# Shaping a minibinder against CueR

The surface this binder covers on CueR, a bacterial helix-turn-helix transcriptional regulator, is built from helices and the loops beside them. It carries several arginines and lysines, with a phenylalanine, a leucine and smaller residues among them.

The target sequence: MPEQFWTVGELAAELGTTARALRFYEDKGLIAPKRAGQTRIYDHRDRARLLLILRGKRLGFSLREIREWLSLYEGEVDRPSRTRNWLERIDQRIRRLEQQRRDLDRTLAELAELRAQALARLAGCGAEAAAATPPLLPSSPEASASADGR

The starting minibinder, 91 residues long: MDFDFDAEELEREVGEAVREALRSGELDEYLEDEDDFAEYGNDFFEAYFSSLLSNGLITYRSPEELEELEDFIWEVIQEEYERFWRELQGQ

Folding the sequences together gives this model.
């Protein structure tokens, strides 16, 4: 079976990254491309490891955590403690993302309220500021009025 | 040539950008792993280099020029990150 190889430029382009980033991961021992003279050549194993690295990075794992994950992927010796540690890394990442989602939801709700207030001011300008900009309700006055009887 | 730049001026500008990011950015992590810290530098490089290209502040005419620019800017960024790391370790 013919074995496929990539140059650094070919692989970087395929994976949507830079040649420098690939060399960075090599410098950190996460991949070990072969040499043809002075030229690095990457095989399917290198590509598979890079895909895992880039996936781990997108999910927000540290380089150390990604190194742990790669070691499980190659797992000649299955050590339940390593898998348990990796599971804990995943759970911590999930909890952090869940907190970020709650914070984002809160921010979006605040912006929605500010947007409603701005829209009410614009409607008031057209109606000669009939309400003289009274204290706004926690929800949009326009949304409440529309839902109930408009 | 579009990348005919004053290397010393570019080095200064890149270094200043890194120092500003390190001082004003939230490093809300207890950094005990040098490899994780070096990855912050690599992440900064990818964003900053992309910004320089998209804003027209640097350009290139060949893959060789692109790789040379990448290496130059990456080295400046990593030197600043390594200096900052040493300061964090009390060196």
């Amino acid at each position: 079976m013919p074995e496929q190889f990539w140059t650094v430029g070919e692989l970087a382009a395929e994976l949507g990254t830079t040649a420098r980033a690939l060399r960075f991961y090599e410098d950190k021992g996460l991949i070990a491309p072969k040499r043809a003279g002075q030229t690095r050549i990457y095989d399917h194993r290198d590509r598979a490891r890079l895909l895992l690295i880039l996936r781990g990075k997108r999910l927000g794992f540290s380089l150390r955590e990604i190194r742990e994950w790669l070691s499980l992927y190659e797992g000649e010796v299955d050590r339940p403690s390593r898998t348990r540690n990796w599971l804990e890394r995943i759970d911590q990442r999930i909890r952090r993302l869940e907190q970020q989602r709650r914070d984002l939801d809160r921010t979006l709700a605040e912006l929605a309220e500010l947007r409603a207030q701005a829209l009410a001011r614009l409607a008031g300008c057209g109606a000669e500021a009939a309400a003289a900009t009274p204290p706004l309700l926690p929800s949009s006055p326009e949304a409440s009025a529309s839902a109930d009887g408009r | 040539m579009d990348f005919d730049f004053d290397a010393e001026e570019l080095e200064r500008e890149v270094g200043e950008a890194v120092r500003e990011a390190l001082r004003s950015g939230e490093l809300d992590e207890y950094l005990e792993d040098e490899d994780d810290f070096a990855e912050y530098g690599n992440d900064f490089f990818e964003a900053y280099f992309s910004s320089l290209l998209s804003n027209g502040l640097i350009t290139y005419r060949s893959p060789e020029e692109l790789e040379e620019l990448e290496d130059f800017i990456w080295e400046v960024i990593q030197e600043e990150y390594e200096r900052f790391w040493r300061e964090l370790q009390g060196q």

Every structure and binding effect described here is computed rather than measured. Each step makes one or two swaps in the parent, the best design so far, and is compared with it.

## W74K

Trp74, on the binder's third helix, rests against the target's Arg20. Could W74K tighten binding?

No, predicted binding falls sharply, and the parent stays. The variant has no reliable placement on CueR, so the reason is an inference: lysine removes a broad ring suited to lying against arginine and brings like charges together.

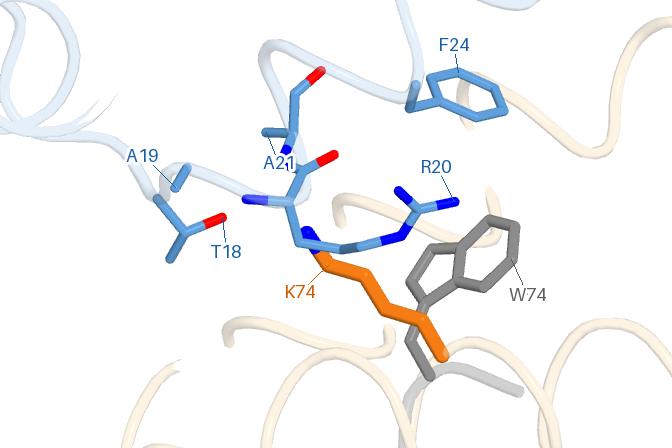
W74K laid onto the parent's pose, with the old side chain gray, the new one orange and target residues, including Arg20 and Phe24, blue. Dashes in these pictures mark polar contacts in a single prediction; some don't hold up in repeat predictions, and the text doesn't count them.

## F45D

Phe45, on the binder's second helix, also leans on the target's Arg20. Imagine a version differing only by F45D: how would its affinity compare?

Its predicted affinity is lower, so the swap is dropped. No dependable picture of the complex emerges. Aspartate could pair with arginine, but charge apparently does not make up for the lost ring.

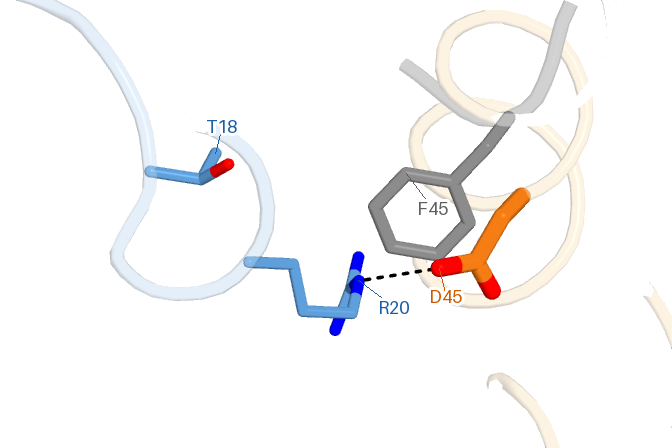
F45D beside the target's Thr18 and Arg20.

## F45L and E67K

While the binder's Phe45 touches CueR's Arg20, its third-helix Glu67 forms a salt bridge with CueR's Arg23. How would F45L with E67K change the interaction?

The pair is predicted to weaken it greatly and is set aside. The new contacts are uncertain. A smaller side chain at 45, repulsion at 67, or both could be responsible.

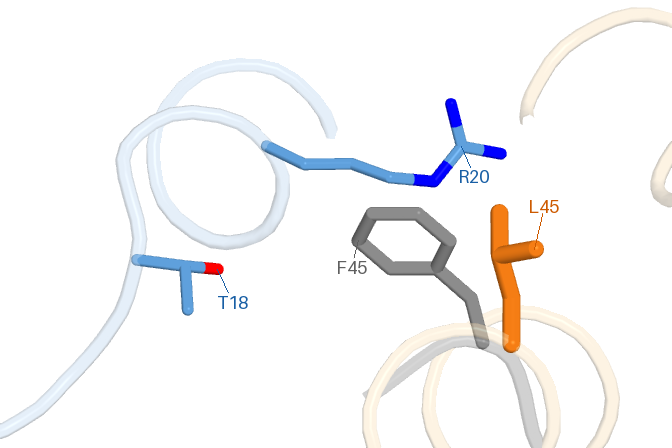
F45L near the target's Thr18 and Arg20.

## F45Y and D71G

F45Y adds a hydroxyl to the binder's ring at target Arg20, and D71G removes the third-helix aspartate that pairs with target Arg23. Better, worse or a tie?

Far worse, by prediction, and neither swap is kept. The binder finds no clear position. Glycine gives up a salt bridge and may loosen the helix, but the tyrosine could share the blame.

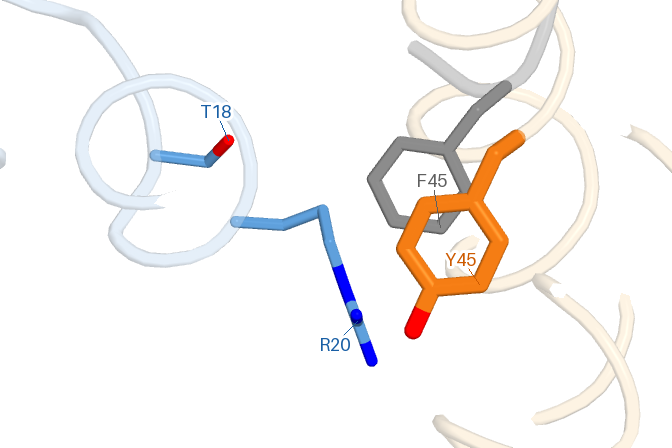
F45Y with the target's Thr18 and Arg20.

## F45E and W74D

The binder's Phe45 and Trp74 both contact the target's Arg20. Could making them acidic, through F45E and W74D, boost binding?

No, modelled binding drops, and the parent stands. With the bound arrangement unresolved, we can only infer that these positions serve Arg20 better as aromatic surfaces than as negative charges.

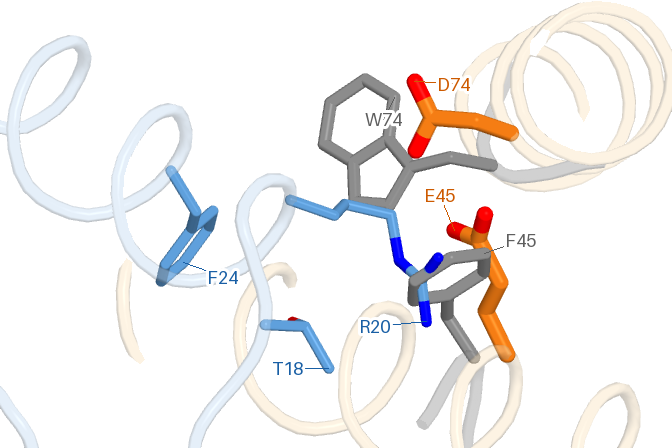
F45E and W74D around the target's Thr18, Arg20 and Phe24.

## D33Y

Asp33, in a binder loop, makes a salt bridge with the target's Arg64. Picture the parent with D33Y alone: where would its affinity lie?

Below the parent's, the prediction says, so Asp33 remains. The tyrosine cannot be placed with confidence, but losing the charge pair is a plausible cost.

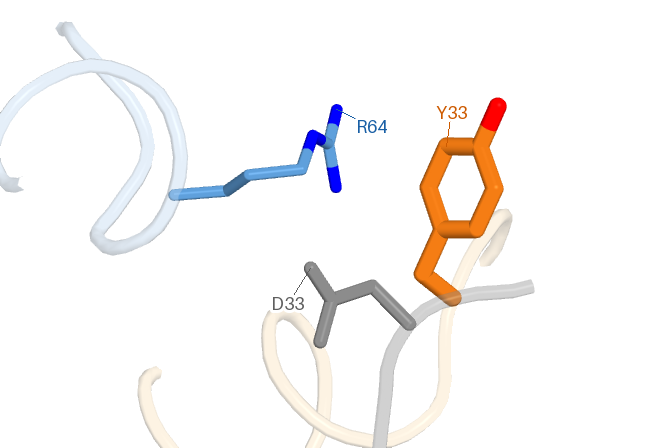
D33Y next to the target's Arg64.

## E39Y

The binder's second-helix Glu39 lies against the target's Phe24 and Leu63 and hydrogen-bonds to that leucine's backbone. What would E39Y do to the interaction?

It is expected to weaken it and is not carried forward. No trustworthy pose results. Although the neighbours are hydrophobic, a rigid ring may fit poorly and forfeit the backbone bond.

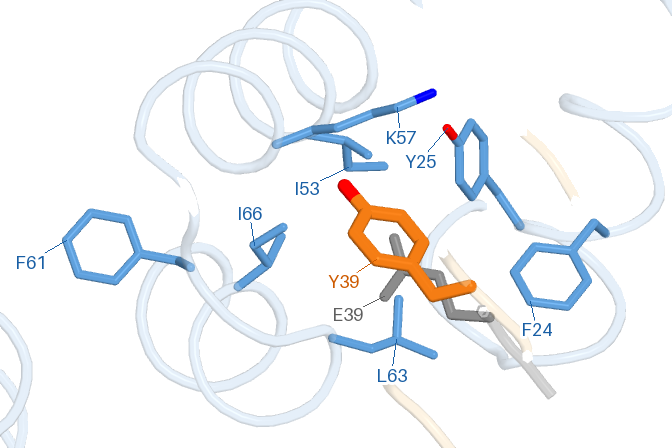
E39Y among target residues including Phe24, Lys57 and Leu63.

## E70H

Glu70, on the binder's third helix, only grazes the target's Thr18, Ala19 and Arg20. Would you call E70H a gain, a loss or a draw?

A large predicted loss, so Glu70 stays. The variant's placement is uncertain, and such light contacts do not explain the result. Perhaps an acid suits the start of this target helix, where backbone amides and Arg20 offer positive character.

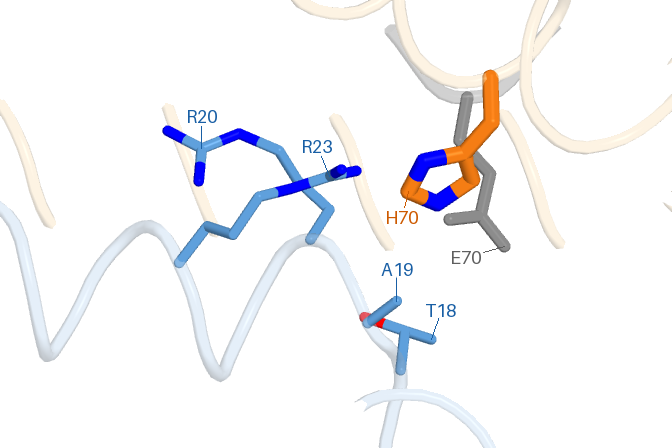
E70H facing the target's Thr18, Ala19, Arg20 and Arg23.

## D36F

Asp36, early in the binder's second helix, hydrogen-bonds to the backbone of the target's Leu63. Could D36F improve the grip?

No, computed binding is much weaker, and the swap is discarded. The complex takes no definite shape. Phenylalanine cannot make that hydrogen bond, and its bulk may crowd the target's backbone.

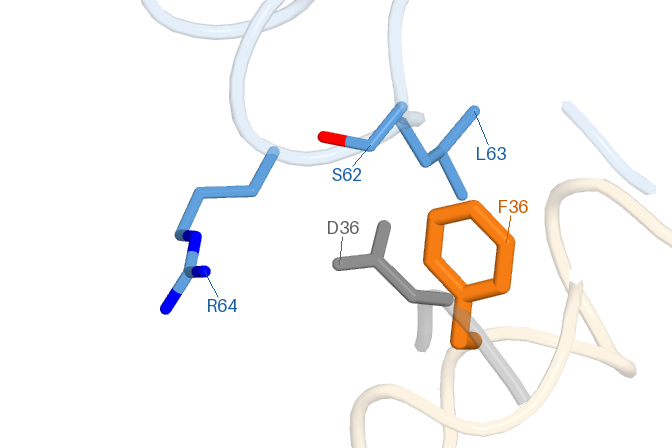
D36F laid onto the parent's pose, by the target's Ser62, Leu63 and Arg64.

## D35E and N42I

On the binder's second helix, Asp35 pairs with the target's Lys28 and Arg67, while Asn42 touches the target's Phe24. Suppose a version carries D35E and N42I: how does its affinity compare?

It is predicted to be higher, and this becomes the parent. Glu35 keeps the Arg67 bridge but loses Lys28, and Ile42 contacts the target's Ala21 as well as Phe24. Elsewhere, binder Asp36 gains a bridge to target Arg64, while binder Glu39 and Glu67 reach target Ser62 and Ala19, respectively. Better hydrophobic cover at 42 is a reasonable explanation, though neither swap is tested alone.

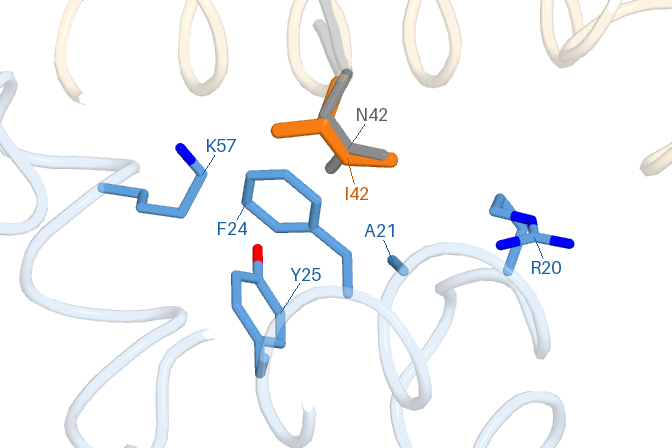
N42I amid target residues including Ala21 and Phe24.

## A38S and E46V

In the new parent's second helix, Ala38 sits against target Phe24. Binder Glu46 hydrogen-bonds to target Thr17 and Thr18 and presses against Thr18 and Ala21. How would A38S with E46V alter the interaction?

The prediction is a steep weakening, so both are left behind. No firm contacts can be read. Serine puts a polar group against a ring and valine abandons the hydrogen bonds; either may hurt.

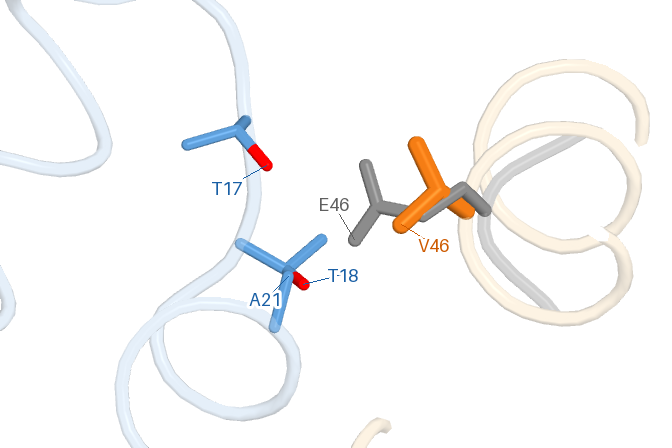
E46V laid onto the parent's pose, near the target's Thr17, Thr18 and Ala21.

## E39D

The binder's Glu39 now bridges to the target's Lys57, touches Ser62 and Leu63, and bonds to the Leu63 backbone. E39D shortens it by one carbon. Better, worse or level?

Better in the computed comparison, and E39D joins the parent. Asp39 retains the Lys57 bridge and Leu63 packing but loses Ser62 and the backbone bond, while binder Glu35 gains contact with Leu63. The shorter acid may let the helix settle more comfortably. The backbone bond seems dispensable, which points to bulk or lost charge as the trouble with E39Y.

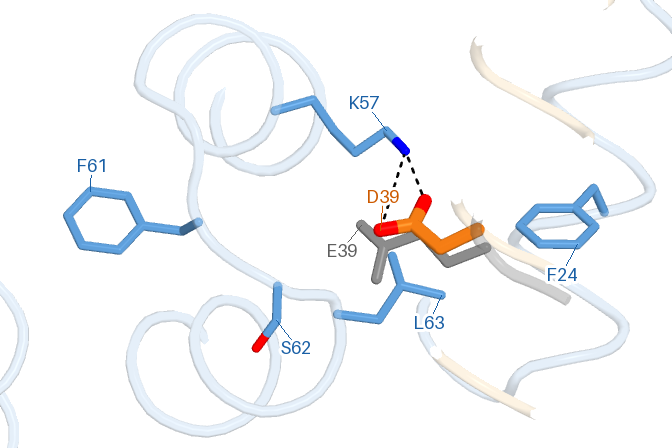
E39D with target residues including Lys57, Ser62 and Leu63.

## E35L and D39Y

The binder's Glu35 and Asp39 both touch target Leu63 and pair with target Arg67 and Lys57, respectively. Could E35L and D39Y strengthen binding?

No, predicted binding is far weaker, and both acids stay. The variant lacks a convincing pose. Added hydrophobic surface probably fails to repay the lost salt bridges. This agrees with the earlier tyrosine at 39, although each swap's share is unknown.

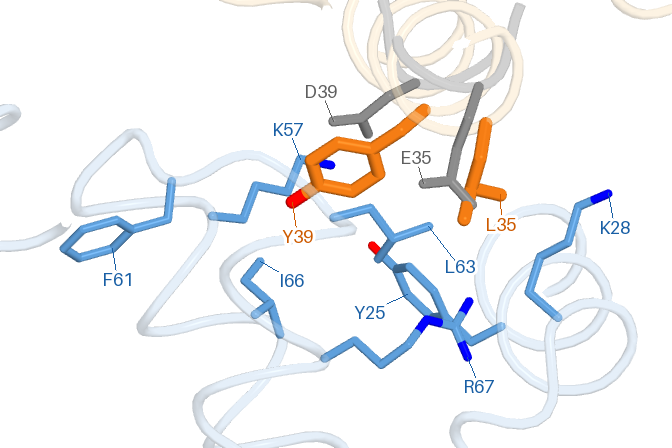
E35L and D39Y among target residues including Lys57, Leu63 and Arg67.

## D43T

Asp43, on the binder's second helix, also forms a salt bridge with the target's Lys57. If D43T is the only difference, what happens to affinity?

It is predicted to stay about the same, and the parent is retained. Thr43 hydrogen-bonds to Lys57, which may be compensation enough while binder Asp39 supplies a nearby negative charge.

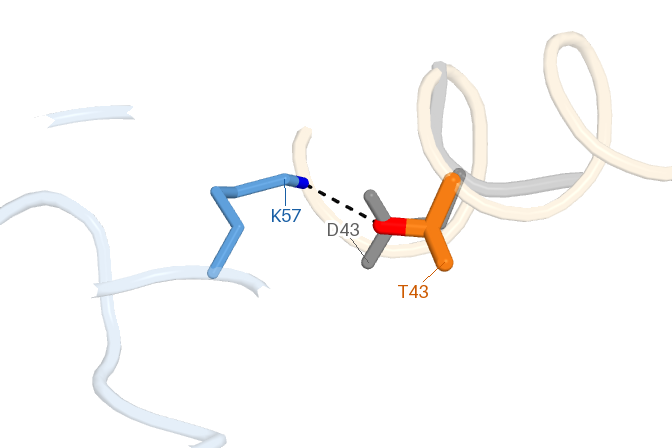
D43T beside the target's Lys57.

## E29Q and D43Q

Glu29, in a binder loop, pairs with target Arg96, as binder Asp43 does with target Lys57. How would the neutral amides of E29Q and D43Q affect the interaction?

They weaken it in the model and are not kept. Gln29 has no lasting target contact, and Gln43 merely rests against Lys57. Since threonine is tolerated at 43, lost charge there seems an incomplete explanation. The missing polar bond to Lys57, the missing Arg96 bridge, or both may matter.

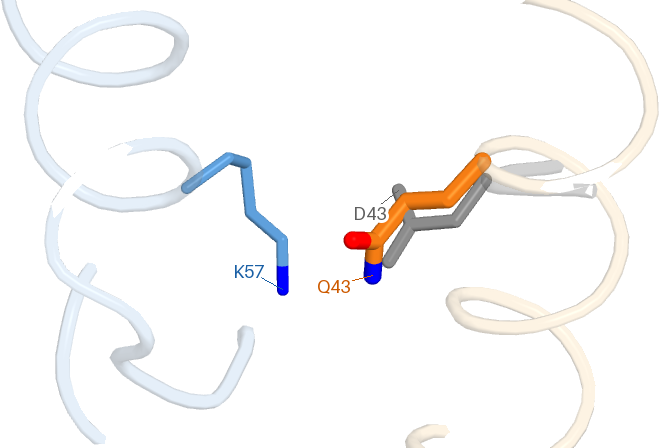
D43Q next to the target's Lys57.

## I42M

The binder's Ile42 lies against the target's Ala21 and Phe24. What is your verdict on I42M: better, worse or a tie?

Better, as predicted binding goes, and the swap is kept. Met42 holds both contacts and also reaches target Arg20, while binder Asp39 gains contact with Phe24. A longer, flexible hydrophobic chain probably follows this surface more closely than branched isoleucine.

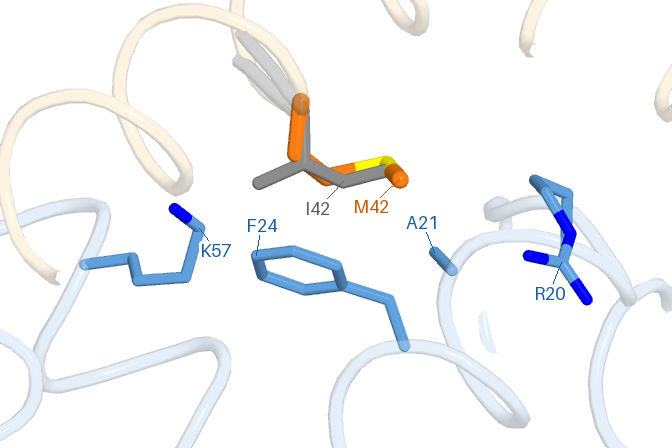
I42M with the target's Arg20, Ala21, Phe24 and Lys57.

## D35E, E39D and N42M together

The best design overall carries these three changes from the start, all on the second helix, and is predicted to bind far better than the starting design.

Its sequence: MDFDFDAEELEREVGEAVREALRSGELDEYLEDEEDFADYGMDFFEAYFSSLLSNGLITYRSPEELEELEDFIWEVIQEEYERFWRELQGQ

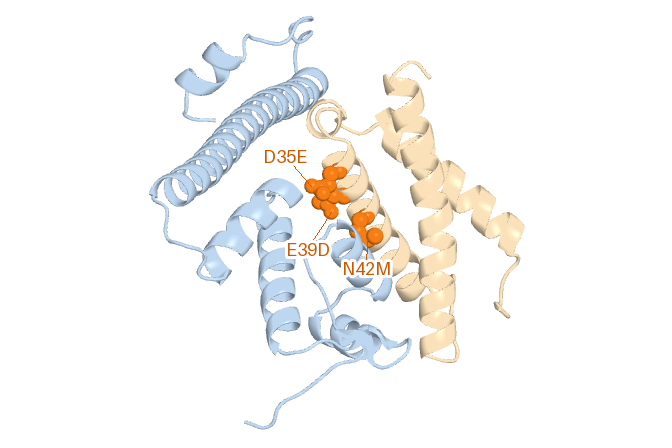
The whole final complex, with the target pale blue, the binder pale orange and the side chains that differ from the start as orange spheres.

So what does CueR want from a binder? The predictions favor close packing over its Arg20, Ala21 and Phe24, supplied by aromatic rings at binder positions 45 and 74 and a flexible hydrophobic chain at 42. Binder Ala38 also touches this patch, though it is never changed alone.

Around that patch, they favor acids on the binder: Asp33 and Asp36 toward target Arg64, a short Asp39 toward target Lys57, and Glu70, which in the final model bonds to the backbone of target Ala19 and Arg20. Position 43 accepts aspartate or a hydrogen-bonding threonine. With less certainty, because the evidence comes from paired swaps, they also favor keeping the binder's acids at 29, 35, 46, 67 and 71.

They disfavor trading the binder's aromatic rings for charges, putting bulky rings at 33, 36 or 39, and placing histidine at 70.